Researcher: The target is the nucleoside triphosphatase YtkD from Peribacillus deserti: MIIYKKHLYKGQGIQMEQFIDKNGCIVSFSENNQEFLARSGHVLVICIYEGKWVLTQHKIRGWEFPGGKVEEQESVRDAAEREVYEETGGVSGTLFYLGSYHVDCGGSSFYKSVFFTVLKSLETRGNYYETDGPLLVARLPENLTGDDRFSFIMKDRVIPVCMRLIDQRGLCK

The starting antibody Fv, with heavy (HC) and light (LC) chains each numbered sequentially, is: VH: QVQLVQSGAEVKKPGSSVKVSCKASGYTLTSNNTNWVRQAPGQGLEWMGEISARIDRAYYNEKFKAKATITADKSTSTAYMELSSLRSEDTAVYYCARLGDDFNNGFDYWGQGTTVTVSS VL: DIQMTQSPSSLSASVGDRVTITCRASQDISSYLNWYQQKPGKAPKLLIYYASSLQSGVPSRFSGSGSGTDFTFTISSLQPEDIATYFCQQSFSDDPTFGGGTKVEIK

Modeller: Every structure and effect on binding here is computed, not measured.

Researcher: Would you expect LC D94→E to destabilise the complex?

Modeller: Yes, it is likely much less stable. In CDR-L3, D94 hydrogen-bonds to target T94 and lies against target G93 and K120. Glutamate keeps the charge but reaches further, which may disturb that fit here. No reliable pose emerges, so D94 stays.

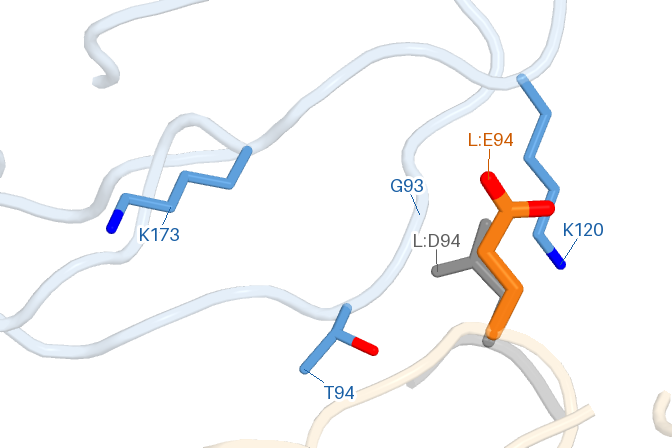
LC D94→E beside target G93, T94 and K120, with the old side chain gray, the new one orange and target residues blue. Throughout, dashed lines are the polar contacts of just the one model drawn; a bond that most other predictions lack is treated as absent in the text.

Researcher: Suppose HC R57→I were introduced. What would happen to binding?

Modeller: Probably little change. This CDR-H2 arginine hydrogen-bonds to target Y85 and forms a salt bridge with target E123. Isoleucine instead packs against target Y85 and V91, perhaps offsetting those losses and that of HC S52's bond to target E81. The starting design remains the incumbent, our best so far.

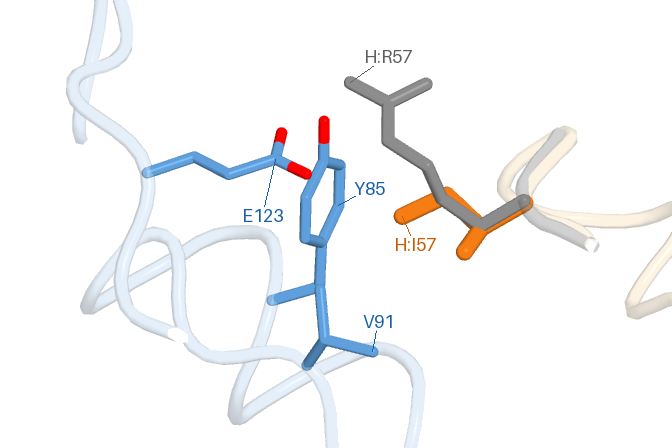
HC R57→I with target Y85, V91 and E123.

Researcher: Does HC L99→R with LC Y32→K compromise binding?

Modeller: Yes, severely in the prediction, and both are dropped. L99 in CDR-H3 rests against target R77, and Y32 in CDR-L1 against target F96. A positive charge could be unwelcome beside either, but the variant has no dependable pose and neither substitution can be singled out.

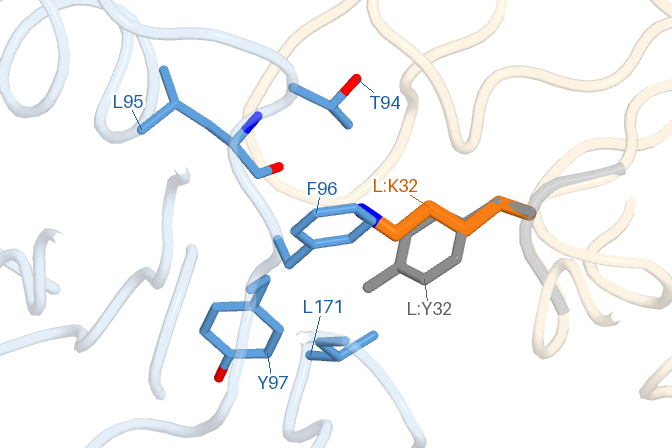
LC Y32→K laid onto the earlier design's pose, near target T94, L95 and F96.

Researcher: If the incumbent acquires LC Y32→A and LC Y50→Q, which way does binding move?

Modeller: Upward, most likely, and the pair becomes the incumbent. Alanine only brushes target F96, while position 50 in CDR-L2 has no steady contact before or after. The gains lie elsewhere: HC E50 forms a salt bridge with target K120, and HC N105 and LC S30 hydrogen-bond to the backbones of target L95 and R169, respectively. Removing bulk may let the antibody settle differently, though the credit belongs to the pair.

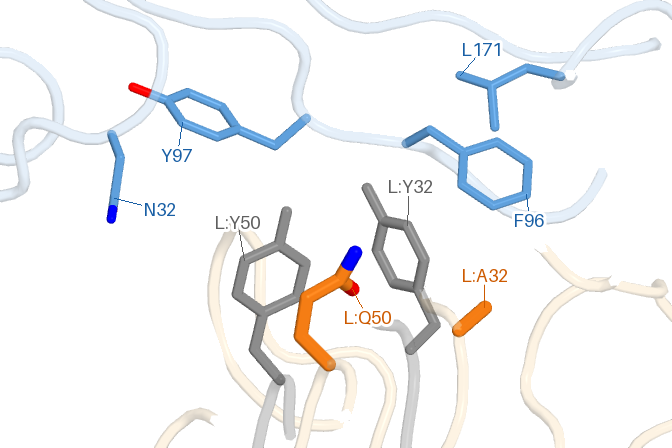
LC Y32→A and Y50→Q with target N32, F96, Y97 and L171.

Researcher: Does LC F92→K weaken or strengthen binding?

Modeller: It weakens predicted binding, so F92 stays. This CDR-L3 ring packs against target F96 and L171. Lysine keeps both contacts and adds a hydrogen bond to target G170's backbone, but its flexible, charged chain probably suits that hydrophobic patch less well.

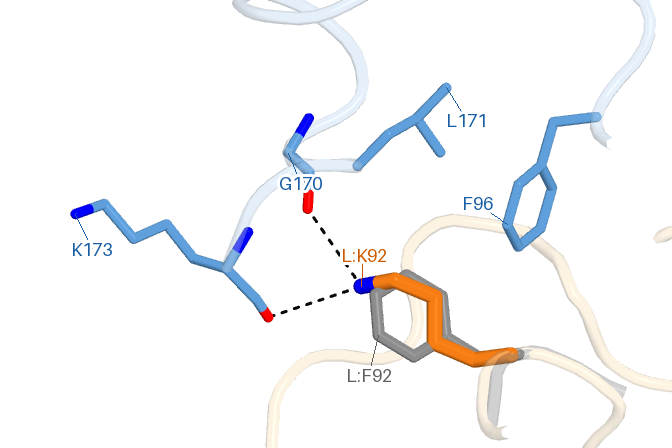
LC F92→K with target F96, G170, L171 and K173.

Researcher: Do LC S91→T and LC F92→M together make a weaker binder?

Modeller: Yes, a far weaker one is predicted, without a credible pose, and neither is kept. S91 only grazes target T94 and F96. Threonine adds a branch there while methionine removes the ring lying on target F96 and L171, and either could be responsible.

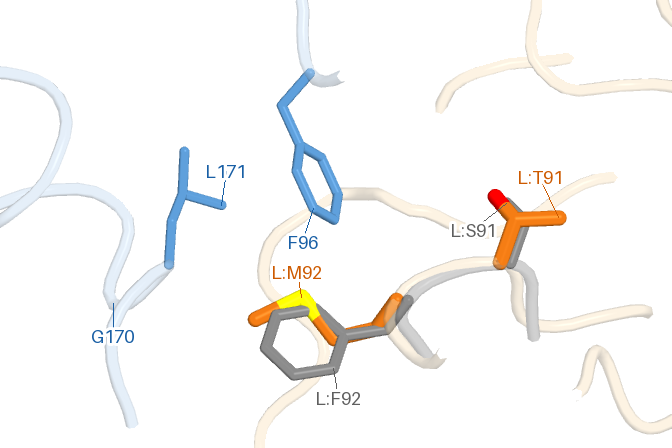
LC S91→T and F92→M near target F96, G170 and L171.

Researcher: Would you expect HC R57→Y to destabilise the complex?

Modeller: Yes, probably greatly, so R57 stays. Tyrosine gives up the bonds to target Y85 and E123 and packs only against target V91. Isoleucine also lost the salt bridge without penalty, so the trouble may be the bulky ring or the loss of all contact with Y85.

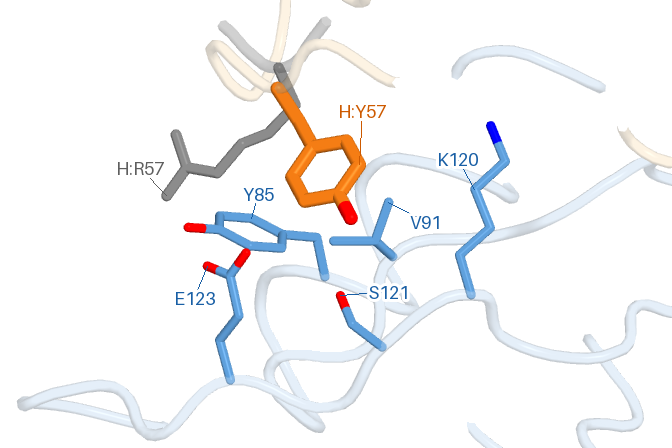
HC R57→Y with target Y85, V91 and E123.

Researcher: Suppose HC L99→V and LC S91→T were introduced. What happens?

Modeller: Binding would probably weaken sharply, and the incumbent stands. The shorter valine hardly reaches target R77, threonine only skims target T94, and HC E50 loses its salt bridge to target K120. Both pairs containing S91→T fare badly, but neither isolates it.

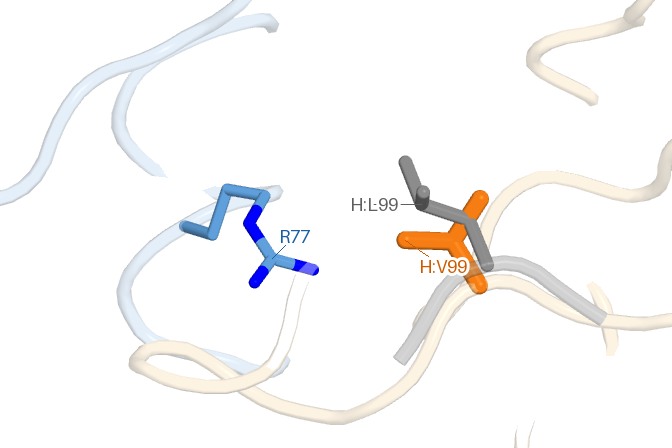
HC L99→V beside target R77.

Researcher: Does LC S91→E alone compromise binding?

Modeller: Yes, heavily by prediction, and no trustworthy pose forms. Serine stays. Although it scarcely contacts target T94 and F96, every variant enlarging it has suffered, which suggests there is little room.

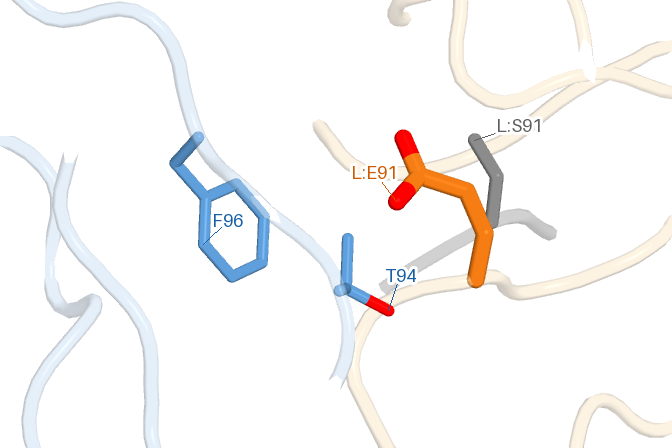
LC S91→E near target T94 and F96.

Researcher: If the incumbent acquires HC R54→N, where does binding go?

Modeller: Upward, most likely, making this the new incumbent. The CDR-H2 arginine forms salt bridges with target E71 and E74, but also sits close to the like-charged target R82. Asparagine instead hydrogen-bonds to target E81 and the backbone of target D78, and HC I55 regains packing against E81. Relieving the repulsion and bonding to this helix seem to outweigh the lost bridges.

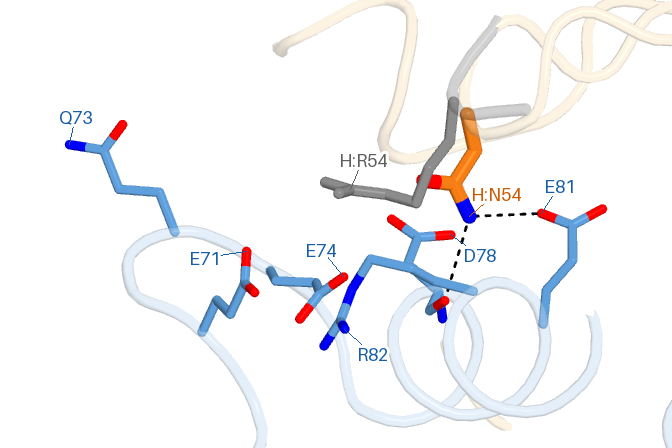
HC R54→N with target E71, E74, D78, E81 and R82.

Researcher: Does HC S52→F weaken or strengthen binding?

Modeller: It is predicted to weaken it, so S52 stays. Phenylalanine packs against target E81, V91 and K120, but sacrifices serine's hydrogen bond to E81. Despite gains by HC Y59 and LC D94, HC N54 loses its bond to target D78's backbone and HC I55 leaves E81. The ring probably crowds CDR-H2 away from the helix.

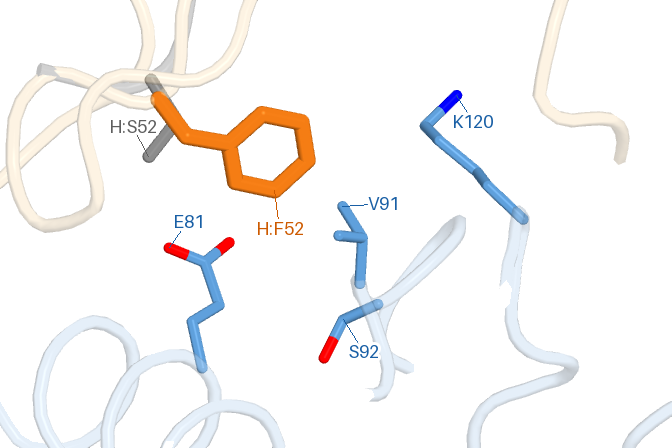
HC S52→F with target E81, V91 and K120.

Researcher: Does HC N105→V make a weaker binder?

Modeller: Yes, much weaker in the model, and it is discarded. This CDR-H3 asparagine hydrogen-bonds to target R77 and the backbone of target L95. Valine's side chain can do neither and makes no lasting contact. The loop loosens too: HC L99 and G100 lose target R77, and HC D102 loses its bond to target V76.

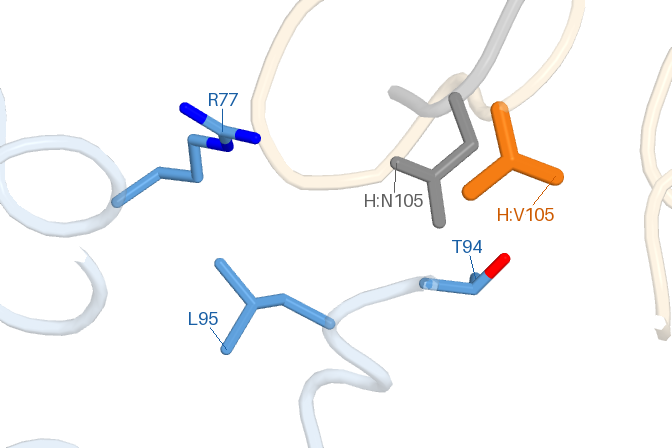
HC N105→V with target R77, T94 and L95.

Researcher: Would you expect HC N105→I to destabilise the complex?

Modeller: Yes, again probably by a lot, so N105 stays. Isoleucine only grazes target R77, T94 and L95. LC S91 gains a bond to target T94, but LC S93 and D94 each lose one. Both replacements suggest that nonpolar bulk cannot stand in for the amide's hydrogen bonds.

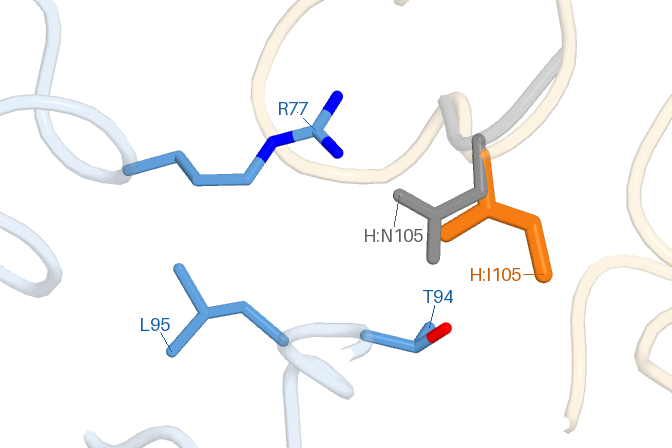
HC N105→I with target R77, T94 and L95.

Researcher: Suppose HC L29→R were introduced. What would happen?

Modeller: Binding would likely improve, and this becomes the incumbent. The CDR-H1 leucine has no steady target contact, and arginine only brushes target A38 and S75, which explains little. However, nearby HC N32 gains backbone and side-chain hydrogen bonds to target D78, so the benefit may come from repositioning the loop.

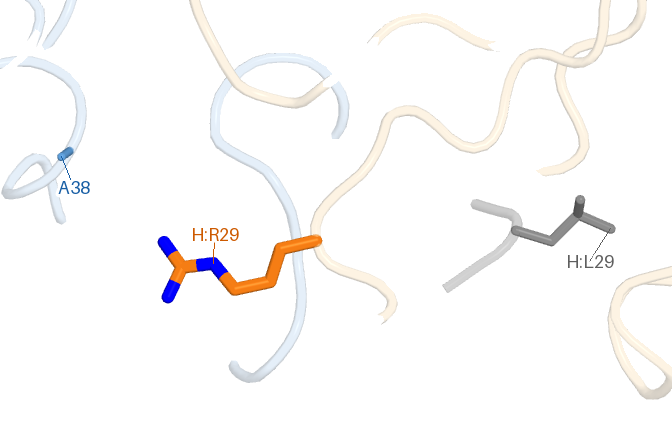
HC L29→R near target A38, with the old binder laid onto the new pose.

Researcher: Does LC Q50→N compromise binding?

Modeller: No, it is predicted to roughly match the incumbent, which keeps Q50. Neither amide holds a steady target contact, so shortening the side chain probably matters little.

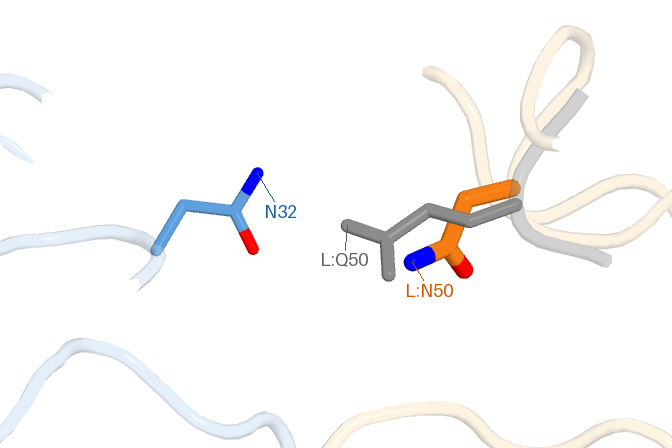
LC Q50→N near target N32.

Researcher: If the incumbent acquires HC N104→I and LC D94→E, which way does binding move?

Modeller: Probably nowhere, and neither is kept. Position 104 in CDR-H3 bonds to target R77 through its backbone, which isoleucine preserves. Glutamate still packs against target K120 but loses the bonds to target T94. Elsewhere, bonds shift: HC N33 gains one to target E81 as HC N54 loses its own. D94→E was very costly in round one, so its effect apparently depends on the accompanying substitution or the intervening ones.

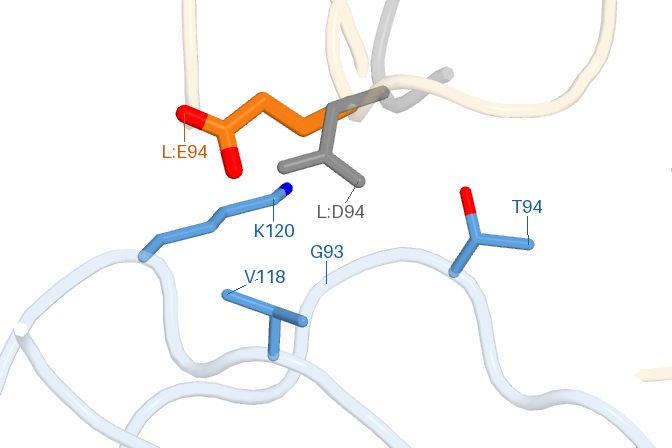
LC D94→E with target G93, T94, V118 and K120.

Researcher: Which design is best overall?

Modeller: The incumbent from round fourteen, carrying HC L29→R and R54→N with LC Y32→A and Y50→Q. It has a confidently modelled interface and is predicted to bind far better than the start: VH: QVQLVQSGAEVKKPGSSVKVSCKASGYTRTSNNTNWVRQAPGQGLEWMGEISANIDRAYYNEKFKAKATITADKSTSTAYMELSSLRSEDTAVYYCARLGDDFNNGFDYWGQGTTVTVSS VL: DIQMTQSPSSLSASVGDRVTITCRASQDISSALNWYQQKPGKAPKLLIYQASSLQSGVPSRFSGSGSGTDFTFTISSLQPEDIATYFCQQSFSDDPTFGGGTKVEIK

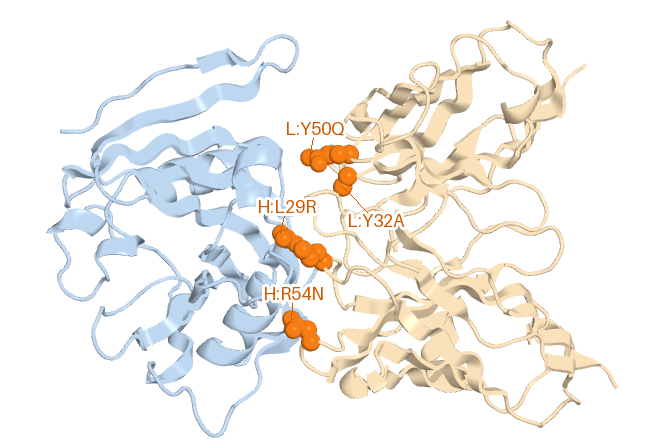
The final complex, with the target pale blue, the binder pale orange and side chains differing from the start as orange spheres.

Researcher: What does this target want from a binder?

Modeller: The predictions favor compact polar side chains facing target D78 and E81, as at HC N32, S52 and N54. Target R77 is held by the CDR-H3 backbone, HC L99 and especially the amide of HC N105, which also reaches target L95. Aromatics cover the hydrophobic patches: LC F92 on target F96 and L171, and HC F103 on target L37 and Y97. LC D94 bonds to target T94, and HC E50 pairs with target K120. HC 57 accepts arginine or isoleucine, both contacting target Y85, while HC R29 and the pair LC A32 and Q50 seem to help indirectly.

The predictions disfavor arginine at HC 54 beside target R82, rings at HC 52 or 57, branched hydrophobic residues at HC 105, lysine at LC 92 and, probably, anything larger than serine at LC 91.